# Refining a minibinder against a VRR-NUC domain protein

The starting design was a 90-residue minibinder that laid its second and third helices across a VRR-NUC domain-containing protein from Selenomonas.

Target sequence: MTEKQVERKFVKAVKEAGGLAMKFVSPGRIGVPDRIVLMPDGRIAFAEIKRPGGKLRRAQEAAHREIRTMGFPVCVIRSDTDIRTFCEFFFDA

Starting binder: MSEKEKKKIDKKELEKLKKEVKKDFKKVYKKIAKKQKDEEGEEMRKILRKSGKGVVKKIDKAKKADAKEQKKFVKTMKGLLKILKMILKQ

Co-folded model of the target and the binder:
Amino acid sequence: MTEKQVERKFVKAVKEAGGLAMKFVSPGRIGVPDRIVLMPDGRIAFAEIKRPGGKLRRAQEAAHREIRTMGFPVCVIRSDTDIRTFCEFFFDA
Amino acid sequence: MSEKEKKKIDKKELEKLKKEVKKDFKKVYKKIAKKQKDEEGEEMRKILRKSGKGVVKKIDKAKKADAKEQKKFVKTMKGLLKILKMILKQ
Repeated sequence: MTEKQVERKFVKAVKEAGGLAMKFVSPGRIGVPDRIVLMPDGRIAFAEIKRPGGKLRRAQEAAHREIRTMGFPVCVIRSDTDIRTFCEFFFDA
Repeated sequence: MSEKEKKKIDKKELEKLKKEVKKDFKKVYKKIAKKQKDEEGEEMRKILRKSGKGVVKKIDKAKKADAKEQKKFVKTMKGLLKILKMILKQ
């Protein structure tokens, strides 16, 4: 499964759960998560999309920590299991 | 500074942030409305509207929270405004 396939599945699953996974881009900034997830209850999370077996680079780890310090969860999504766990945590609670 | 005074300051800040958050969510809504007029764009706008209303509800609820929780939530809302402005620049 490619990173694009993981991303497409994730975006679809979030939409089906009632949320919106918008592309999050910062051209001059390295390591920002790929997607911002908006939820109907006003919670906001971020998702880093990786292919199965993909690893975080050091710049991604730093960017994720900064966002978590602001108070937003950052999740790494590599698989169908990660997608299901994400949606159960943020939409079934 | 007393805890009561800190809470009053954070409540005022939450009101200011509420107005700015509502404004920025409306701008994101309009941006999607201009760029994507199809059925997919309509569904995105519906979810965005619900999300924005949810954030406003959380801000209103935070006004009644304790001082520690209010301070933490004010920081989070300031972060949200930065994020919304980044989305608007895309």

Helix 2 ran from the target's Lys15 and Leu20 to the turn around Pro40 and Gly42. Helix 3 covered hydrophobic target residues, including Phe24, Ile36, Ile44, Phe46 and Phe72. Every structure, gain and loss described here was computed, not measured. Each trial made replacements in the best binder so far, called the reference.

## Trial 1

Aspartate was put in place of Thr76, which hydrogen-bonded to the backbone of target Met70 and rested against Phe72. Predicted binding was greatly reduced. No reliable pose emerged, perhaps because aspartate adds a charge beside an aromatic ring and lacks threonine's hydrogen-bond donor.

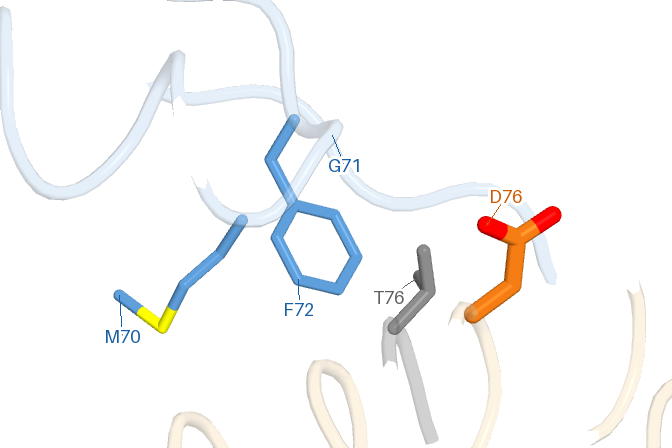
Aspartate in place of Thr76 near target Met70 and Phe72, with the old side chain gray, the new one orange and target residues blue. In every panel, a dashed line is a polar contact in that particular model; the text follows the consensus of the predictions, so the two can differ.

## Trial 2

This trial combined asparagine in place of Ile47, isoleucine in place of Lys50, phenylalanine in place of Leu80 and tryptophan in place of Gln90. The first three had touched target Gly19 and Leu20, Pro40, and Ile44, respectively, while Gln90 hydrogen-bonded to the backbone of Lys23 and Val25. A large predicted loss followed. The binder's placement became uncertain, and no single replacement could be blamed.

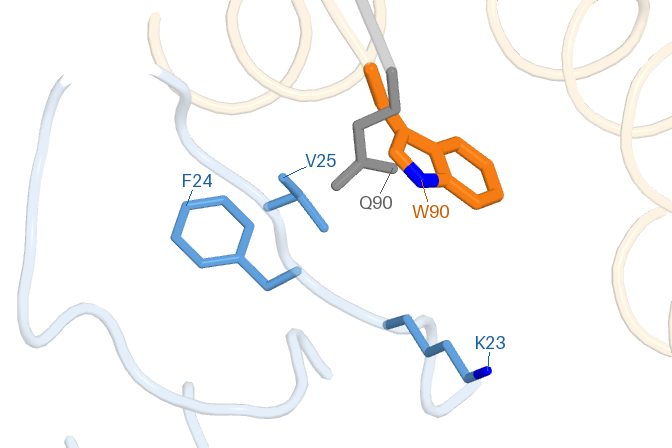
Tryptophan in place of Gln90, beside target Lys23, Phe24 and Val25.

## Trial 3

Threonine went in place of Val55, which lay against target Gly42. The variant was inferior by the score and had no dependable pose. Since the two side chains are similar in shape, the added polarity was the likely cost.

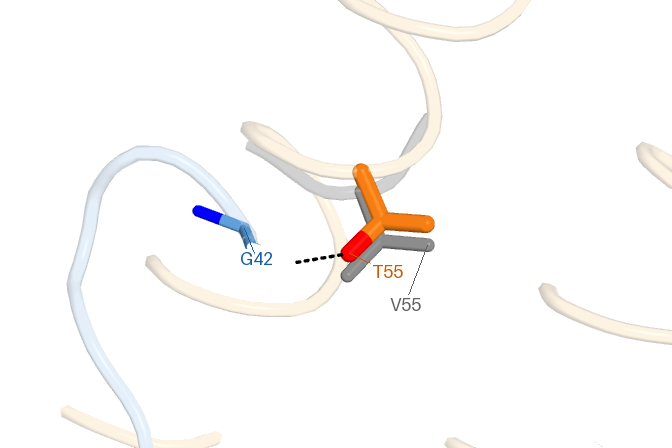
Threonine in place of Val55, opposite target Gly42.

## Trial 4

Helix 3 and its tail received methionine in place of Lys75, phenylalanine in place of Ile83, leucine in place of Met86 and arginine in place of Gln90. On the target, Lys75 had grazed Thr69 and Met70, Ile83 met Phe46 and Phe72, Met86 met Phe24, and Gln90 bonded to the backbone. The set was predicted to impair binding severely. No trustworthy pose remained to distinguish among the possible causes.

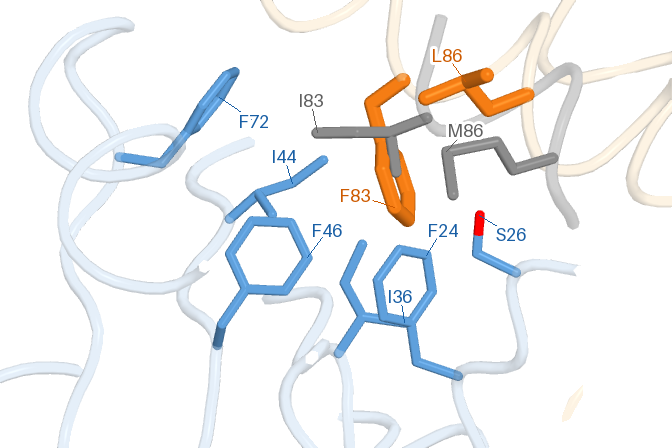
Phenylalanine in place of Ile83 and leucine in place of Met86, near target Phe24, Phe46 and Phe72.

## Trial 5

Isoleucine in place of Lys50, the neighbor of target Pro40, was now tried alone. Predicted binding was reduced, and the pose was uncertain. A branched side chain may have fitted the proline less well than lysine's flexible stem.

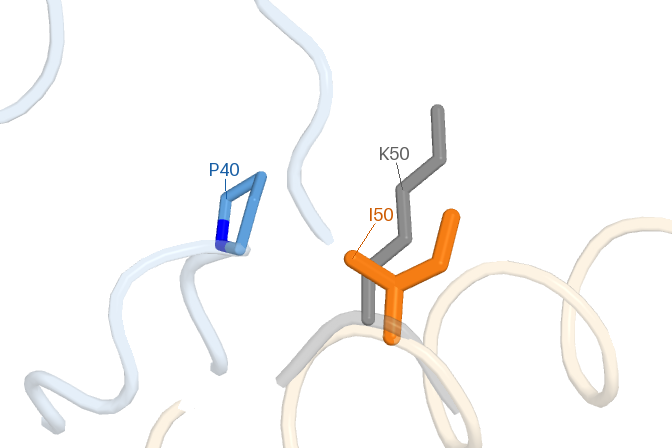
Isoleucine in place of Lys50, beside target Pro40.

## Trial 6

Tyrosine was tried in place of Lys58, which lay along target Gly42 and Arg43. By the model, this variant was far less likely to bind. It could not be placed reliably, and a rigid ring may have been awkward against this turn.

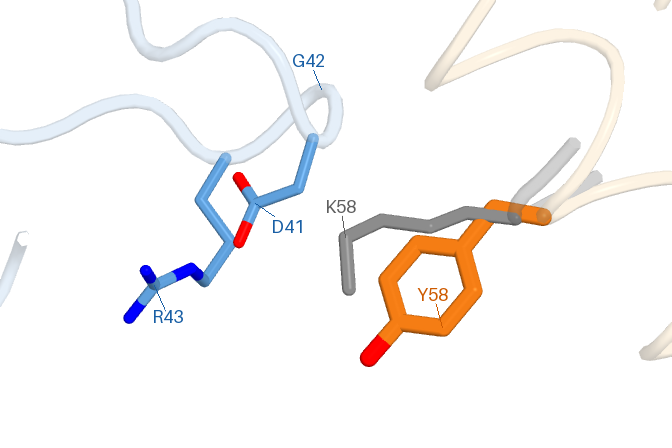
Tyrosine in place of Lys58, near target Asp41, Gly42 and Arg43.

## Trial 7

Glutamine in place of Glu43 accompanied isoleucine in place of Ser51. Glu43 had formed a salt bridge with target Lys15, and Ser51 a hydrogen bond to the backbone of target Met39. The pair was far inferior by the score, with no settled pose. Losing the charge, the hydroxyl or both could have been responsible.

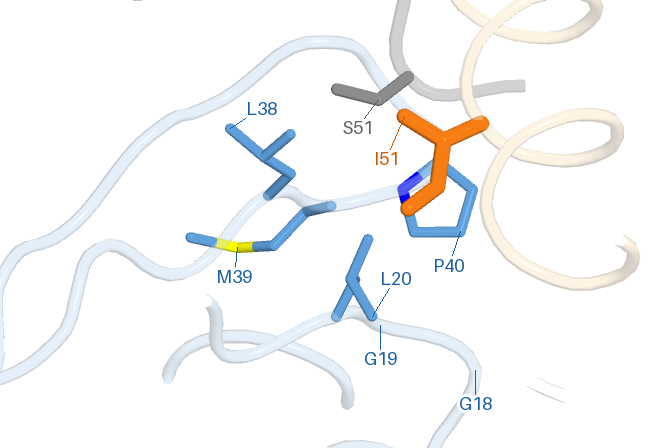
Isoleucine in place of Ser51, near target Leu38, Met39 and Pro40.

## Trial 8

The sole replacement was methionine in place of Ser51, the hydrogen-bond partner of target Met39. Predicted binding fell sharply. The model offered no firm placement, plausibly because methionine needs more room and cannot make serine's bond.

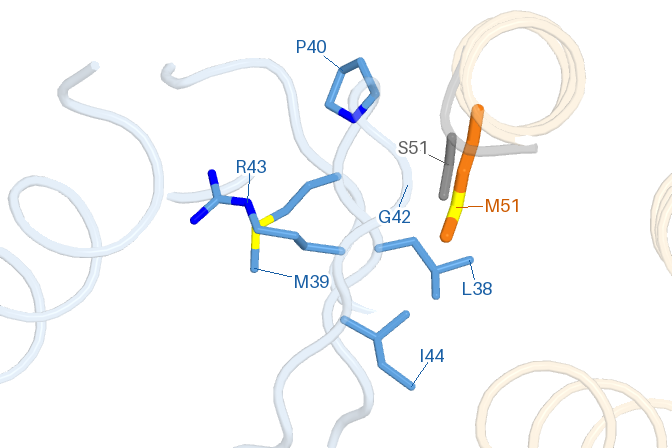
Methionine in place of Ser51, near target Leu38, Met39 and Gly42.

## Trial 9

Arginine went in place of Gly54, which only brushed target Pro40, Asp41 and Gly42. The predicted loss was large, and the pose was unresolved. Although the nearby aspartate offered an opposite charge, there may have been too little space for a long side chain.

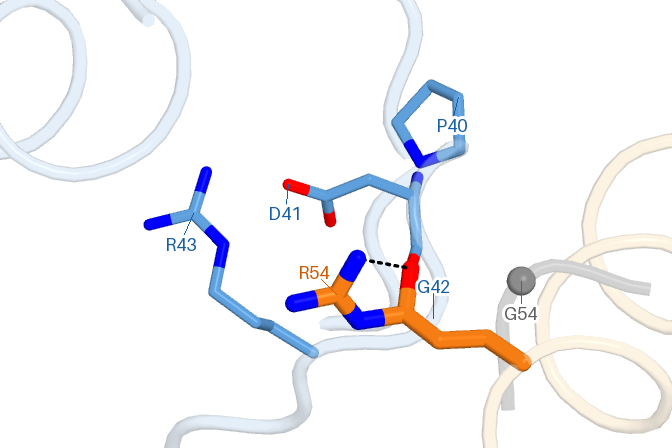
Arginine in place of Gly54, facing target Pro40 through Arg43.

## Trial 10

Serine was put in place of Leu80, which pressed against target Ile44. This was predicted to impair binding greatly. No convincing pose was found, and the small polar group probably left a hydrophobic space unfilled.

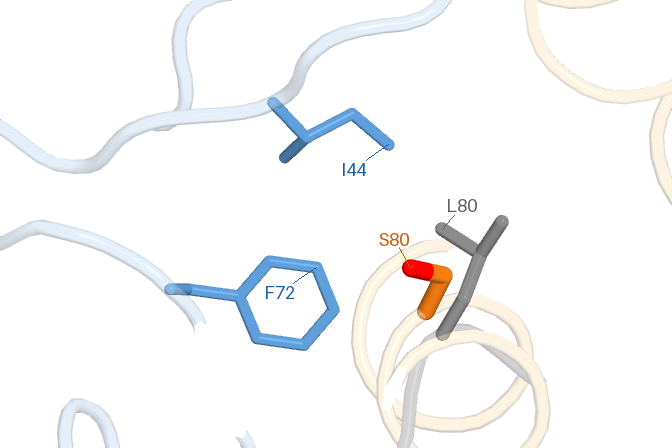
Serine in place of Leu80, overlaid on the reference pose near target Ile44 and Phe72.

## Trial 11

Isoleucine in place of Leu80 altered the same contact with target Ile44. The variant was far inferior by the score, again without a reliable pose. Because these residues are isomers, side-chain shape seemed to matter as well as hydrophobicity.

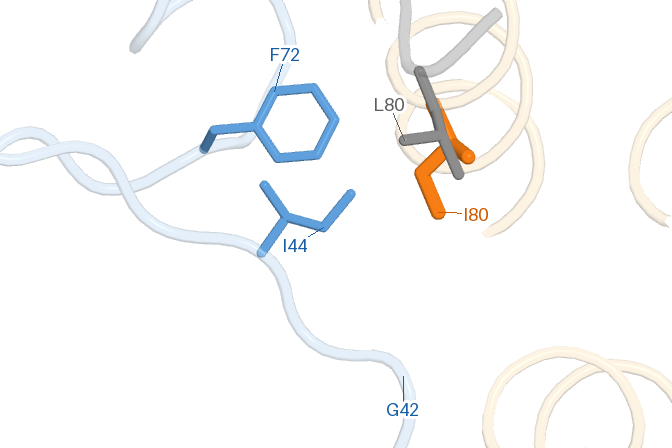
Isoleucine in place of Leu80, near target Gly42, Ile44 and Phe72.

## Trial 12

Glutamate in place of Lys58 was paired with tyrosine in place of Met86. The lysine had touched target Gly42 and Arg43, and the methionine target Phe24. Predicted binding was much reduced, and the placement was doubtful. Repulsion from target Asp41 or crowding at Phe24 might have contributed.

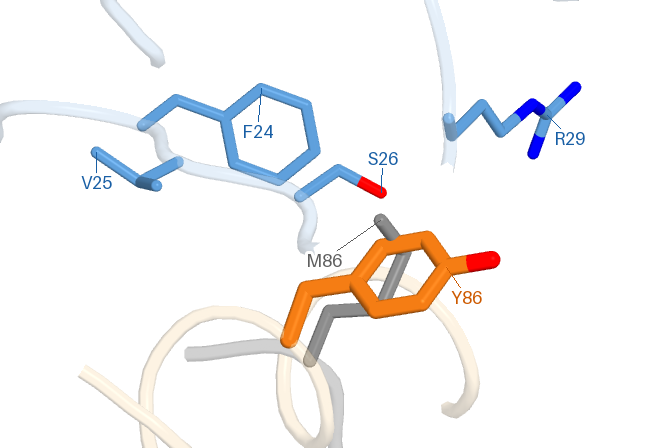
Tyrosine in place of Met86, near target Phe24, Ser26 and Arg29.

## Trial 13

With the starting design still the reference, isoleucine went in place of Leu48, which made only glancing contact with target Leu38. A large predicted gain made this variant the new reference. Ile48 settled against target Leu20 and Met22, and the binder's Leu80 gained contact with target Phe72. Branching closer to the backbone apparently fitted these hydrophobic strand residues better.

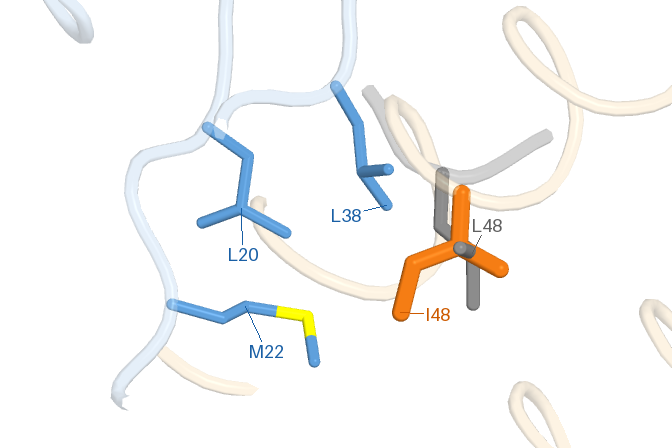
Isoleucine in place of Leu48, near target Leu20, Met22 and Leu38.

## Trial 14

Threonine in place of Ser51 came with leucine in place of Ile87. The serine had bonded to target Met39, while the isoleucine touched target Phe24 and Ile36. Predicted binding was improved, and both replacements were carried forward.

Thr51 kept the backbone hydrogen bond and added packing against target Leu38, Met39 and Gly42, while Leu87 kept its predecessor's partners. Binder residues Ile48, Lys58 and Gln90 lost contact with Met22, Arg43 and Phe24, respectively. Unlike isoleucine or methionine, threonine added bulk while retaining a hydroxyl. That may explain the gain, although Leu87 could also have contributed.

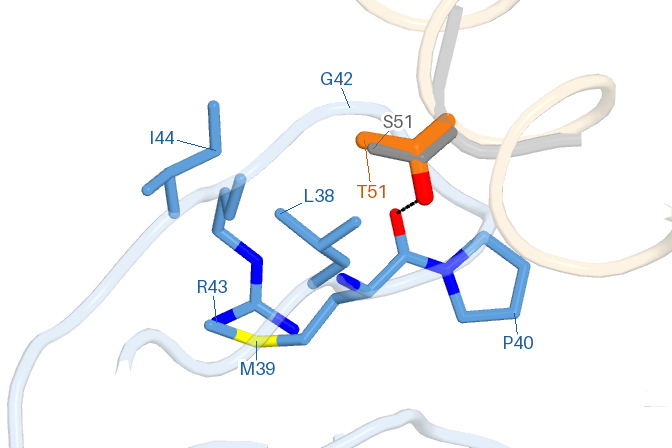
Threonine in place of Ser51, near target Leu38, Met39 and Gly42.

## Trial 15

Alanine was put in place of Glu43, the salt-bridge partner of target Lys15, and leucine in place of Ile47, which touched target Gly19, Leu20 and Leu38. The variant was much less likely to bind, by the model, and was dropped.

Ala43 made no lasting contact, and Leu47 exchanged target Leu38 for Pro40. The binder's Ile48 shifted from target Leu20 to Met22, and its Leu80 lost target Ile44. Either the missing salt bridge or the rearranged packing could have caused the loss.

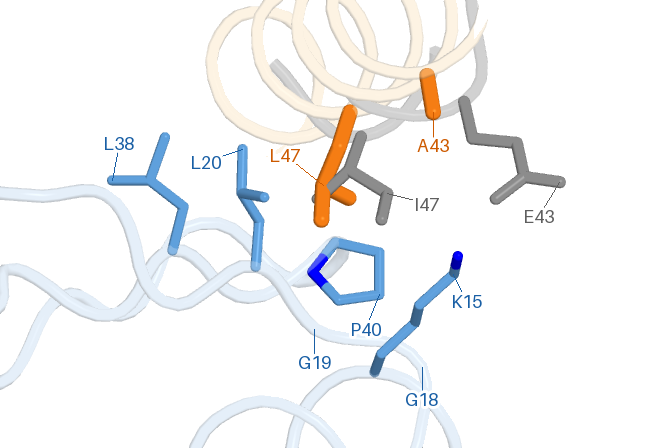
Leucine in place of Ile47 and alanine in place of Glu43, near target Lys15, Leu20 and Pro40.

## Trial 16

This trial put lysine in place of Met44, glutamate in place of Lys46, arginine in place of Lys58 and methionine in place of Lys82. On the target, Met44 had touched Leu20, Lys58 had touched Gly42 and Lys82 had skimmed Met70; Lys46 had no consistent partner. The combination was superior by the score and became the reference.

Lys44 still met target Leu20, and Glu46 remained unengaged. Arg58 reached target Gly42 and Arg43, and Met82 rested on target Met70, though the binder's Thr51 lost Gly42. The added packing may have helped, but no replacement was tested alone.

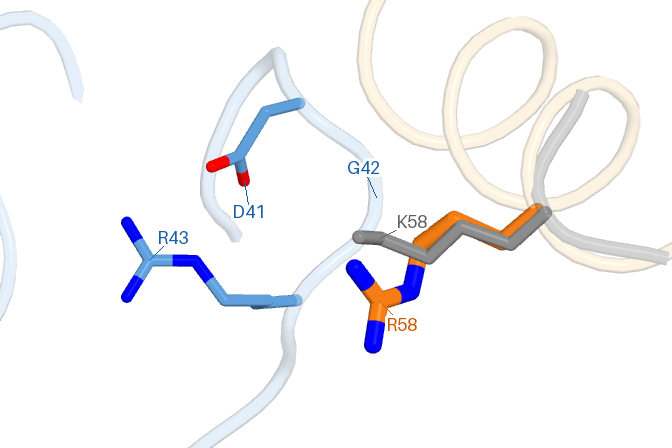
Arginine in place of Lys58, beside target Asp41, Gly42 and Arg43.

## Trial 17

Tryptophan went in place of Leu80, which still contacted target Ile44. The result was a large predicted loss, and leucine stayed. Trp80 touched target Ile44 and Phe72, and the binder's Ile83 gained Ile44, but its Gln90 lost packing with target Val25. The bulky ring may have displaced helix 3 despite the added contacts.

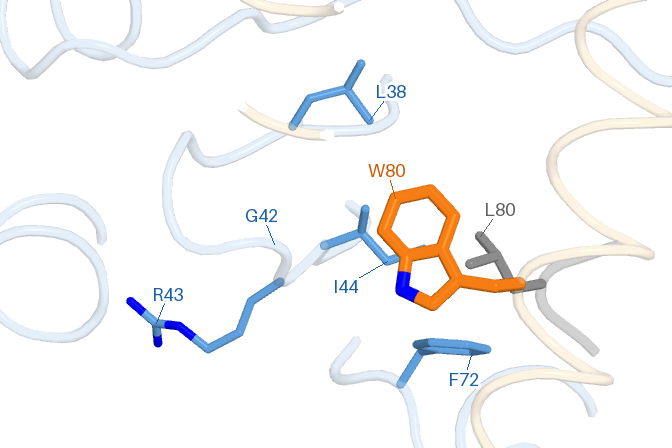
Tryptophan in place of Leu80, near target Ile44 and Phe72.

## What the target wants from a binder

The best design came from trial 16 and was far superior to the start by the score. It carried Lys44, Glu46, Ile48, Thr51, Arg58, Met82 and Leu87, and its interface was predicted with confidence.

Final binder: MSEKEKKKIDKKELEKLKKEVKKDFKKVYKKIAKKQKDEEGEEKREIIRKTGKGVVKRIDKAKKADAKEQKKFVKTMKGLLMILKMLLKQ

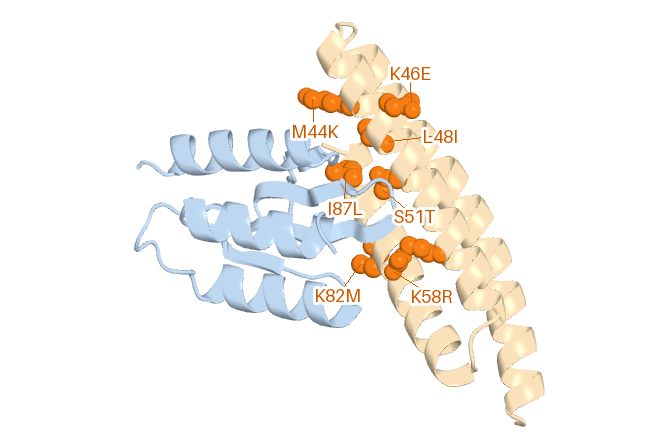
The final complex, with the target pale blue, the binder pale orange and side chains that differ from the start as orange spheres.

On binder helix 2, the predictions most clearly favored isoleucine at 48, against target Leu20. They also favored a small hydroxyl-bearing residue at 51 for the target's Met39 backbone, with Lys50, Gly54, Val55 and a long, positive side chain at 58 along the adjoining turn. Support for keeping Glu43 and Ile47 came only from combined replacements.

On helix 3, they favored Thr76 for the target's Met70 backbone and leucine at 80 against target Ile44. The best binder also kept nonaromatic hydrophobic residues at 82, 83, 86 and 87, and the backbone hydrogen bonds of Gln90, though none was tested separately. The predictions argued against negative charge at 76, large side chains at 51 or 54, polarity at 55, an aromatic ring at 58, and changes of size or branching at 80.